The target is a helix-turn-helix domain-containing protein from Streptomycetaceae.

Target sequence: MDIPEVAQAAALAEVAKLGHDRGELLRQADELLTRIKPAAVKAVQAGAGRNRVRELAGVSTTLWYEWLDEAGIQVRPRAAKKTATKKATTSRKRETS

Starting antibody Fv: VH: EVQLQQSGAELVKPGASVKLSCTASGFTITDVSMHWVKQRPEQGLEWIGRINPEGGYTKYDPKFQGKATITADTSSNSAYLQLSSLTSEDTAVYYCSRVIGIVPFDYWGQGTLVTVSA VL: DIQMTQSPSSLSASLGGKVTITCKASQDIHPNIAWYQHKPGKGPRLLIHEDLTLAPGIPSRFSGSGSGRDYSFSISNLEPEDIATYYCLQLASGRTFGGGTKLEIK

Co-folded model of the target and the binder:
Amino acid sequence: MDIPEVAQAAALAEVAKLGHDRGELLRQADELLTRIKPAAVKAVQAGAGRNRVRELAGVSTTLWYEWLDEAGIQVRPRAAKKTATKKATTSRKRETS
Amino acid sequence: EVQLQQSGAELVKPGASVKLSCTASGFTITDVSMHWVKQRPEQGLEWIGRINPEGGYTKYDPKFQGKATITADTSSNSAYLQLSSLTSEDTAVYYCSRVIGIVPFDYWGQGTLVTVSA
Amino acid sequence: DIQMTQSPSSLSASLGGKVTITCKASQDIHPNIAWYQHKPGKGPRLLIHEDLTLAPGIPSRFSGSGSGRDYSFSISNLEPEDIATYYCLQLASGRTFGGGTKLEIK
């Protein structure tokens, strides 16, 4: 036996404490996530930019698209949306004769 | 008026497949996500899965992975639930519903009874 | 997977009385809970949704309470039309219904 029983017990106790503390922080983060979800969907429904809301929520794009998909909010490829957005923001005025 | 009209009752044999329909009126299914819920007698309600018809994206409860397939046809404003390899455990009433934003399942179809009998 | 434990499975009460139904989630789901009324031959009816909000047209004798993992739903001034099965639903991750509570009025 290369490690004394007292030292092994102390090291195991420290691992258990740190693991427990980390687990509690992760649980708290998950609790906030359940509250962020409806708040983020409400923000999009109110007209907030989708990318801005995702960044504020601090969630992955995978989870973000899942939330929008579940809420019935249209999920489109980013490249196609980017092109459409540019054209939609410019009104074309035509001189009438 | 928002309405979800489901197809009629089905009597099918074990091992077969069945496809149920849900036609929306009063809204366009591309503006919502469409969901399916199973109810067996004495078992209550079980969420099966959803489709977002715009992109065709689906999500299923793990218990229904491989059992259920949800599709949509935007031209007929309808969602579908296909159940495969039917067993007696699939005998149930199946409901369609919608979700828009944070309000879940505000309108439901009338339900479709599927009976699996040898 | 989030489990929902609904109690009781059935109960009987008098007209004009009050009943309370509980749901316990396997993890914190606040504020992502809804409550439904279900009568035979019809689709379920939404009573209460996210953050204990009464659905449009639902009378105030229906109410919800709770947070974290523990939620309650009450009906006061019971009427004959309240005979139904009631379900909770979590929508924090996926969707899980409680087992249901069959309400009878004697």
């Amino acid at each position: 036996m290369d490690i004394p029983e007292v030292a092994q017990a102390a090291a195991l106790a420290e691992v258990a404490k740190l693991g427990h503390d980390r687990g509690e922080l992760l649980r708290q983060a998950d609790e906030l996530l359940t509250r962020i979800k409806p708040a983020a969907v409400k923000a999009v429904q109110a007209g907030a930019g989708r990318n801005r809301v995702r960044e504020l929520a601090g969630v992955s794009t995978t989870l973000w698209y899942e939330w929008l998909d579940e809420a019935g909010i249209q999920v489109r490829p980013r490249a196609a949306k980017k092109t459409a957005t540019k054209k939609a923001t410019t009104s074309r005025k035509r001189e009438t004769s | 008026e928002v309405q979800l009209q489901q197809s009629g009752a089905e009597l099918v044999k074990p091992g077969a497949s069945v496809k149920l329909s849900c036609t929306a009126s009063g809204f366009t299914i591309t503006d919502v996500s469409m969901h399916w819920v199973k109810q067996r007698p004495e078992q209550g309600l079980e969420w099966i899965g959803r489709i977002n018809p715009e992109g065709g994206y689906t999500k299923y409860d793990p218990k229904f992975q491989g059992k259920a397939t949800i599709t949509a046809d935007t031209s007929s404003n309808s969602a579908y639930l296909q159940l495969s390899s039917l067993t007696s455990e699939d005998t149930a009433v199946y409901y369609c519903s919608r979700v828009i934003g944070i309000v879940p399942f505000d309108y439901w179809g009338q339900g479709t009874l599927v009976t699996v009998s040898a | 997977d989030i489990q929902m434990t609904q109690s009781p499975s059935s109960l009987s009460a008098s007209l004009g009385g009050k009943v309370t139904i509980t749901c316990k989630a396997s993890q914190d789901i606040h504020p992502n809970i809804a409550w439904y009324q279900h009568k035979p031959g019809k689709g379920p009816r939404l009573l209460i949704h996210e953050d204990l909000t009464l659905a449009p047209g639902i009378p105030s004798r229906f109410s919800g309470s709770g947070s974290g993992r523990d939620y309650s739903f009450s009906i006061s001034n019971l009427e004959p039309e309240d005979i139904a099965t009631y379900y909770c639903l979590q929508l924090a991750s996926g969707r899980t219904f409680g087992g249901g509570t069959k309400l009878e009025i004697k």

Every structure described here, and every gain, loss or tie, is computed rather than measured.

## Step 1: H:N52Y

The first swap puts tyrosine in place of H:Asn52 (H: and L: mark the binder's heavy and light chains, each numbered sequentially; target residues have no prefix). This CDR-H2 asparagine rests on Asp69 and hydrogen-bonds to both its backbone and its side chain.

With H:N52Y in place, the binder is predicted to bind far worse. No reliable pose emerges, so we can only infer that the ring is too bulky for such a close approach.

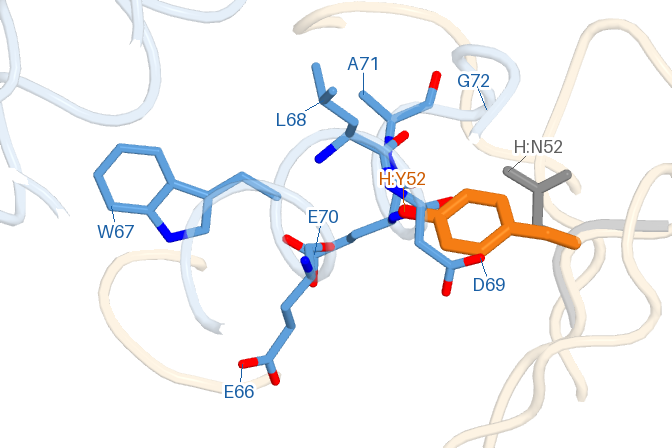
H:N52Y laid onto the earlier pose near Asp69 and Glu70, with the old side chain gray, the new one orange and target residues blue. In every panel, a dashed line is a polar contact in that particular model; the text follows the consensus of the predictions, so the two can differ.

## Step 2: L:N32V

In CDR-L1, L:Asn32 hydrogen-bonds to the backbone of Thr34 and lies against Pro38. Introduce valine and what you get is a steep decline in predicted binding. The variant cannot be placed on the target with confidence. Valine cannot make that hydrogen bond, and its short, branched shape may offer little packing in return.

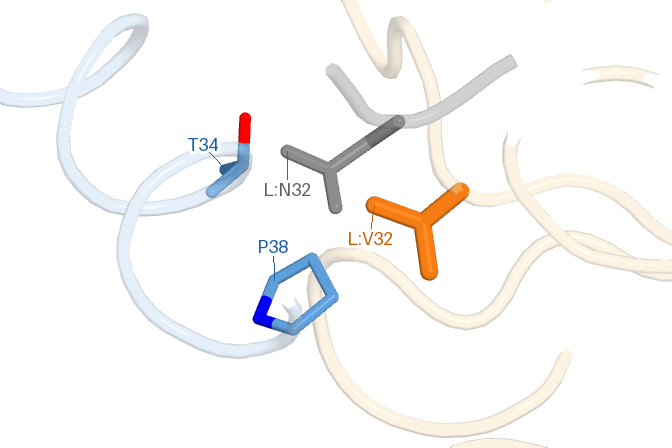
L:N32V beside the target's Thr34 and Pro38.

## Step 3: L:D28Y

L:Asp28, also in CDR-L1, sits against Glu31, which brings two negative charges together. The L:D28Y variant gains predicted affinity and becomes the best design so far. Tyrosine lies across Glu31, Thr34 and Arg35. It probably helps twice, by removing the repulsion and by covering more of the helix.

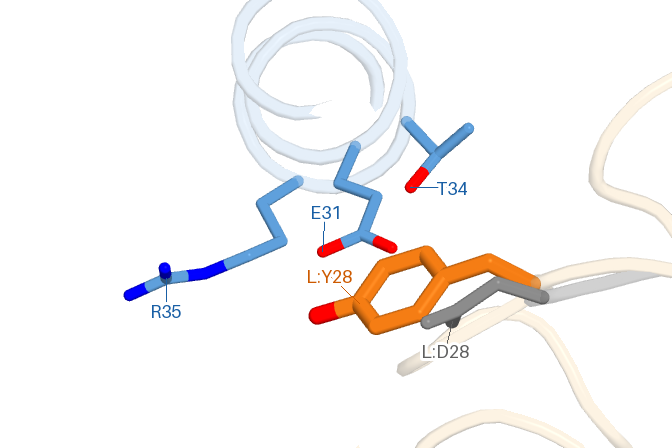
L:D28Y with Glu31, Thr34 and Arg35, the old binder laid onto the new pose.

## Step 4: H:N52S

Serine now replaces H:Asn52, the hydrogen-bonding partner of Asp69. Set against the best design so far, this swap is computed to match it, and asparagine stays.

The pose shifts: serine only grazes Asp69, H:Arg50 loses its salt bridge to Glu70, and H:Pro53 meets Gly72. A small residue seems to allow a compensating rearrangement that tyrosine does not.

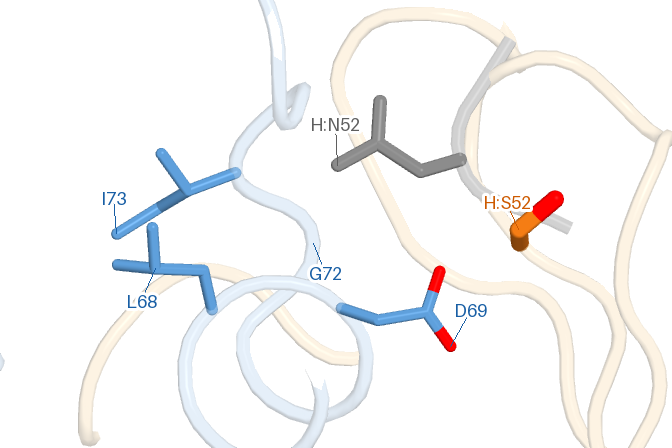
H:N52S near Leu68, Asp69, Gly72 and Ile73.

## Step 5: H:K59R

H:Lys59 in CDR-H2 forms a salt bridge with Glu66. With arginine in its place, the binder is expected to bind about as well, so lysine remains. Arginine makes the same bridge, which suggests that either positive side chain can serve.

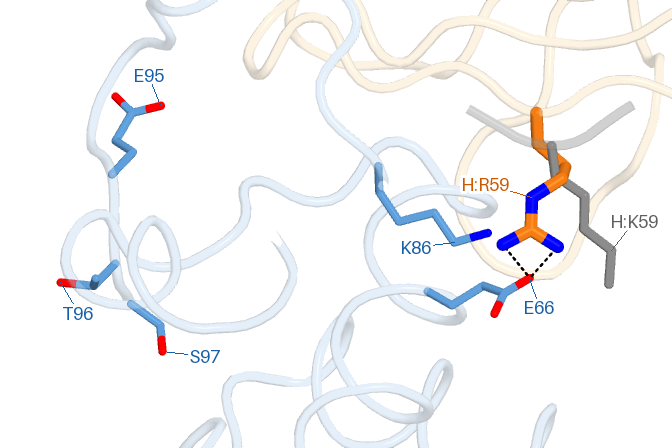
H:K59R and the target's Glu66.

## Step 6: L:S93T

L:Ser93 in CDR-L3 has no lasting contact with the target. Introduce threonine and there is no real shift in predicted binding, so the swap is dropped. Threonine finds no stable partner either, and its extra methyl group presumably has nothing to cover.

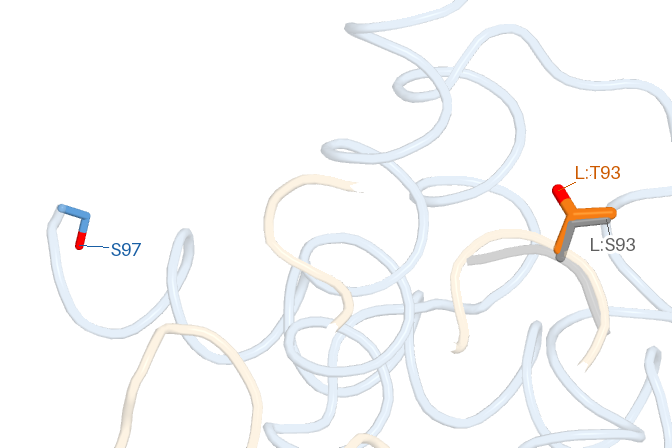
L:S93T with the target's Ser97.

## Step 7: H:E54G

H:Glu54 in CDR-H2 leans on Gln74 and forms a salt bridge with Arg78. The H:E54G variant is predicted to gain affinity, and the swap is carried forward with L:D28Y.

Glycine gives up the bridge and hardly reaches Gln74, but H:Asn52 gains a hydrogen bond to the backbone of Ile73. The added room or flexibility may let the two loops settle together. Notice that the new contact belongs to a neighbour of the swapped residue.

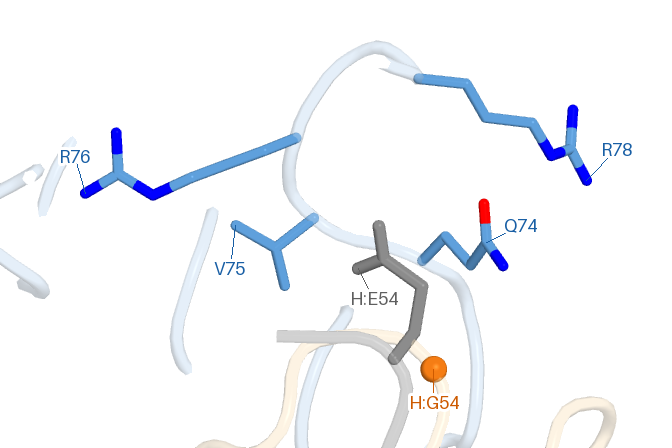
H:E54G alongside Gln74, Val75, Arg76 and Arg78.

## Step 8: L:R95H

L:Arg95 in CDR-L3 presses against Glu70 and pairs with its charge. In predicted binding, L:R95H outperforms the best design so far and joins the two retained swaps.

Histidine keeps the packing without the salt bridge, and the contact between L:Tyr28 and Thr34 is picked up again. These contacts do not fully explain the gain. Since H:Arg50 already pairs with Glu70, a compact residue may fit better than a second arginine.

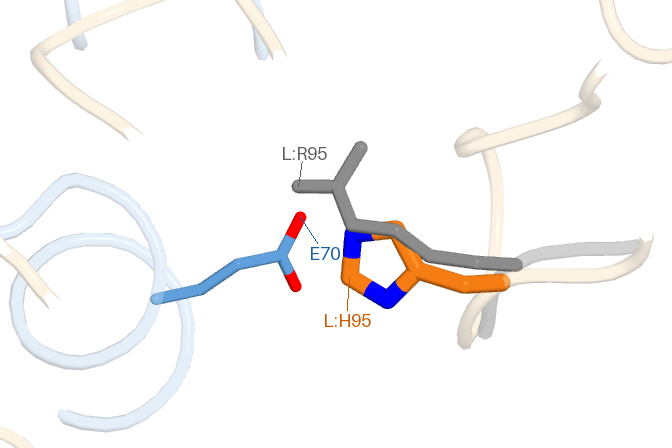
L:R95H next to Glu70.

## Step 9: H:I100Y

H:Ile100 in CDR-H3 only brushes Gln45 and Ala71. With tyrosine there, modelled binding is about the same, and isoleucine stays. The ring makes the same faint contacts, so its extra bulk probably lies away from the target.

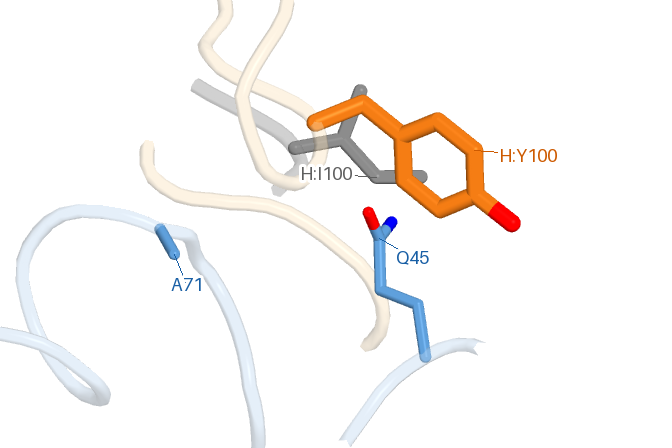
H:I100Y near Gln45 and Ala71.

## Step 10: H:G56R

H:Gly56 in CDR-H2 has no consistent partner on the target. Introduce arginine and predicted binding holds level, so glycine is kept. H:Tyr57 gains a contact with Asp69, but the arginine itself engages nothing steadily. A positive charge seems to add little without a partner to pair with.

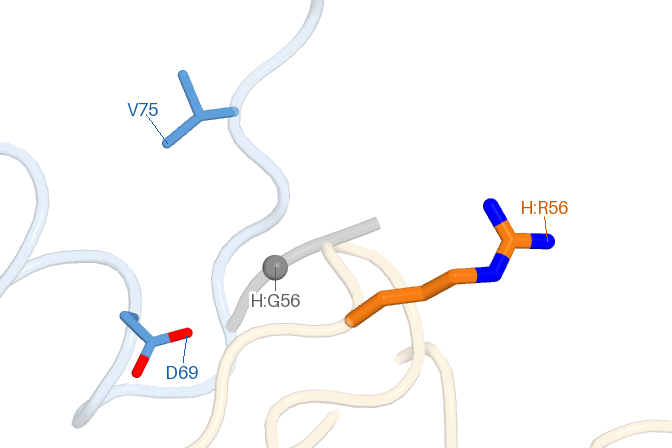
H:G56R with Asp69 and Val75.

## Step 11: H:D31N

H:Asp31 in CDR-H1 skims Gly72. The H:D31N variant keeps roughly the same predicted affinity and is not carried forward. Asparagine lightly touches Gly72 and Gln74, while H:Val32 gains a backbone-to-backbone hydrogen bond with Gly72. That bond may only repay the cost of displacing water.

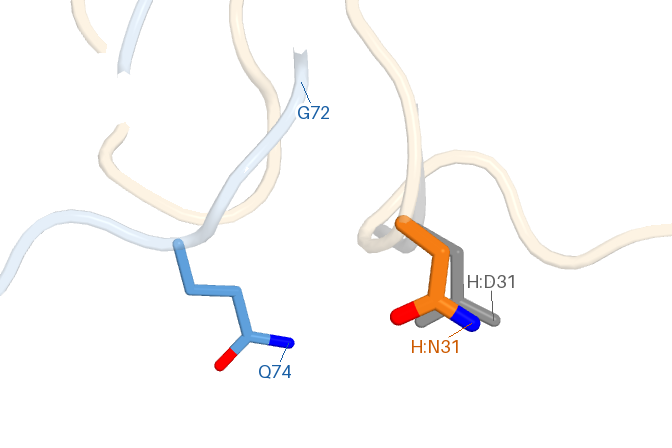
H:D31N beside Gly72 and Gln74.

## Step 12: H:V99T

H:Val99 in CDR-H3 makes glancing contact with Glu70, Ala71 and Gly72. In computed binding, H:V99T matches the best design so far, and valine remains. Threonine has the same light contacts, and H:Ser33 now rests on Glu70. Valine and threonine are close in shape, which may be what counts here.

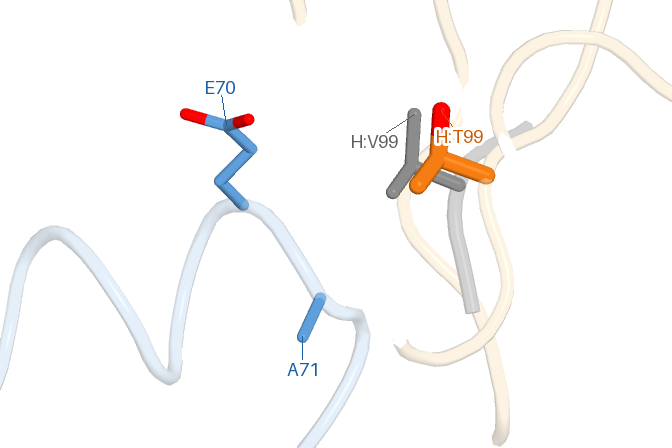
H:V99T near Glu70 and Ala71.

## Step 13: H:G101E

H:Gly101 in CDR-H3 shares a backbone-to-backbone hydrogen bond with Ala71. With glutamate in its place, the binder is predicted to bind worse, so glycine stays.

The backbone bond survives, and glutamate adds a hydrogen bond to Gln45 and packing against Gln45 and Ile73. The contacts therefore do not explain the loss. Partly burying a charge, or straining a loop shape suited to glycine, could cost more than they return.

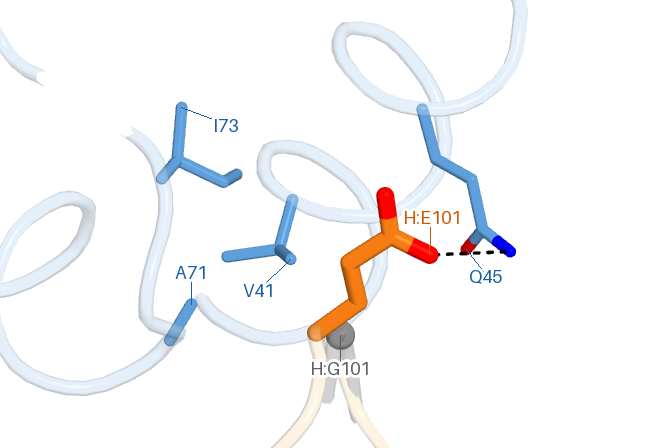
H:G101E among Val41, Gln45, Ala71 and Ile73.

## Step 14: L:H30F

L:His30 in CDR-L1 lies against Arg35 and hydrogen-bonds to Thr34 through its own backbone. Introduce phenylalanine and you get essentially no change in expected binding, so histidine is retained. Both contacts persist, probably because either ring can cover Arg35 and the bond needs only the main chain.

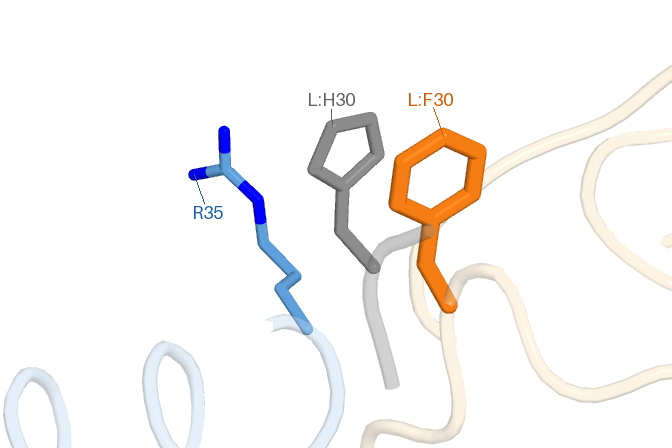
L:H30F next to Arg35.

## Step 15: H:I102M

H:Ile102 in CDR-H3 nestles against Pro38, Val41 and Lys42. The H:I102M variant holds its modelled affinity and is set aside. Methionine covers Lys37, Pro38 and Val41, and L:His95 gains a hydrogen bond to Glu70. This patch of helix appears to accept either hydrophobic shape.

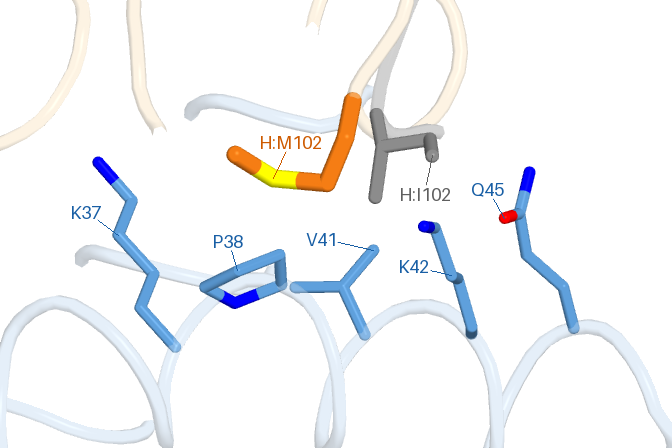
H:I102M with Lys37, Pro38, Val41 and Lys42.

## Step 16: L:P31F

L:Pro31 in CDR-L1 fits against Arg35 and Pro38. In predicted binding, L:P31F falls far below the best design so far, and proline stays.

Phenylalanine makes no sustained contact, and L:His30 loses its backbone bond to Thr34, although L:His95 gains a hydrogen bond to Glu70. Proline likely holds the loop in a shape that fits the helix, which a larger, freer residue disturbs.

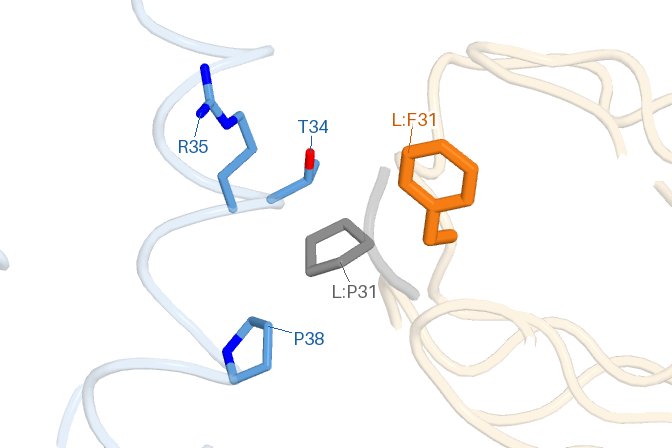
L:P31F near Thr34, Arg35 and Pro38.

## Step 17: L:N32L

Leucine replaces L:Asn32, which bonds to the Thr34 backbone and touches Pro38. With L:N32L in place, the binder is expected to bind about equally well, and asparagine is kept.

Leucine contacts Thr34, Lys37 and Pro38, while L:Tyr28 loses touch with Arg35. Broader packing may make up for the missing hydrogen bond. Valine, shorter and branched nearer the backbone, perhaps cannot do this, though its test is on an earlier design.

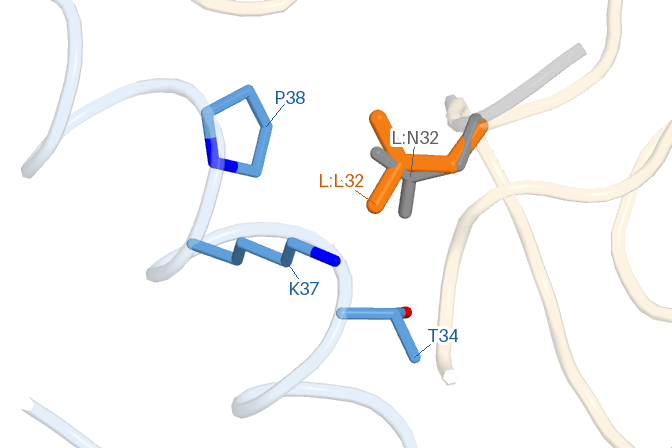
L:N32L beside Thr34, Lys37 and Pro38.

## Step 18: L:Y28R

L:Tyr28 spans Glu31, Thr34 and Arg35. Introduce arginine and the result is a decline in predicted binding, so tyrosine remains. Arginine touches only Glu31 and forms no salt bridge with it. Tyrosine's advantage over residues of both charges suggests that broad packing is what this site rewards.

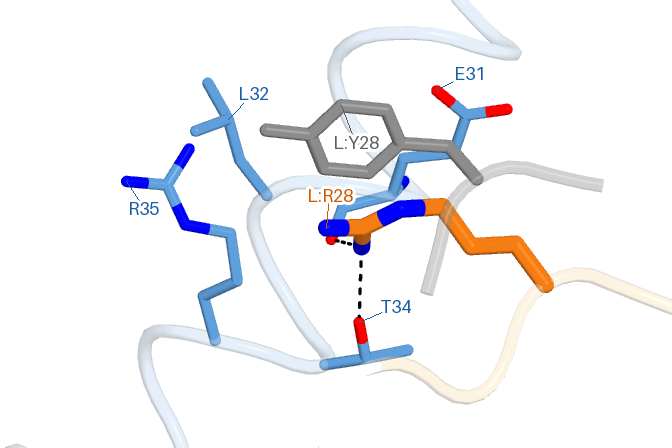
L:Y28R with Glu31, Thr34 and Arg35.

## The best design overall

The top-ranked design carries L:D28Y + H:E54G + L:R95H. It is predicted to bind far better than the starting design, with moderate confidence in the modelled interface.

Final sequence: VH: EVQLQQSGAELVKPGASVKLSCTASGFTITDVSMHWVKQRPEQGLEWIGRINPGGGYTKYDPKFQGKATITADTSSNSAYLQLSSLTSEDTAVYYCSRVIGIVPFDYWGQGTLVTVSA VL: DIQMTQSPSSLSASLGGKVTITCKASQYIHPNIAWYQHKPGKGPRLLIHEDLTLAPGIPSRFSGSGSGRDYSFSISNLEPEDIATYYCLQLASGHTFGGGTKLEIK

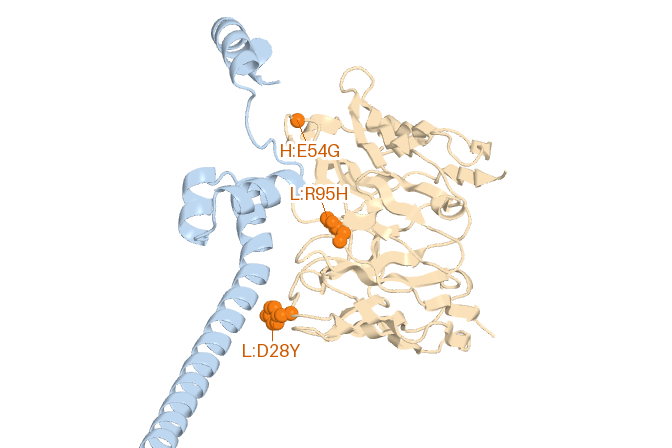
The whole final complex, with the target pale blue, the binder pale orange and side chains that differ from the start as orange spheres.

## What this target wants from a binder

Along the target helix from Glu31 to Lys42, the predictions favor close packing: tyrosine at L:28, a ring such as histidine or phenylalanine at L:30, proline at L:31, asparagine or leucine at L:32, and a hydrophobic residue such as isoleucine or methionine at H:102. L:Glu50 pairs with Lys42, and the backbones of L:Leu91 and L:Ala92 bond to Lys37, though no swap tests these.

From Glu66 to Gln74, they favor paired charges and hydrogen bonds to the target's backbone. H:Arg50 bridges Asp69 and Glu70, lysine or arginine at H:59 meets Glu66, and H:Ser33, H:Asn52 and H:Gly101 hold the main chain. Smaller residues suit this region, with asparagine or serine at H:52, glycine at H:54 and H:101, and histidine over arginine at L:95.

The predictions argue against large aromatic rings at H:52 and L:31, valine at L:32, aspartate or arginine at L:28, and glutamate at H:54 or H:101. Swaps at positions that scarcely reach the target change little. More contacts need not mean tighter predicted binding: two of the favored swaps give up a salt bridge, while H:G101E adds contacts and ranks lower.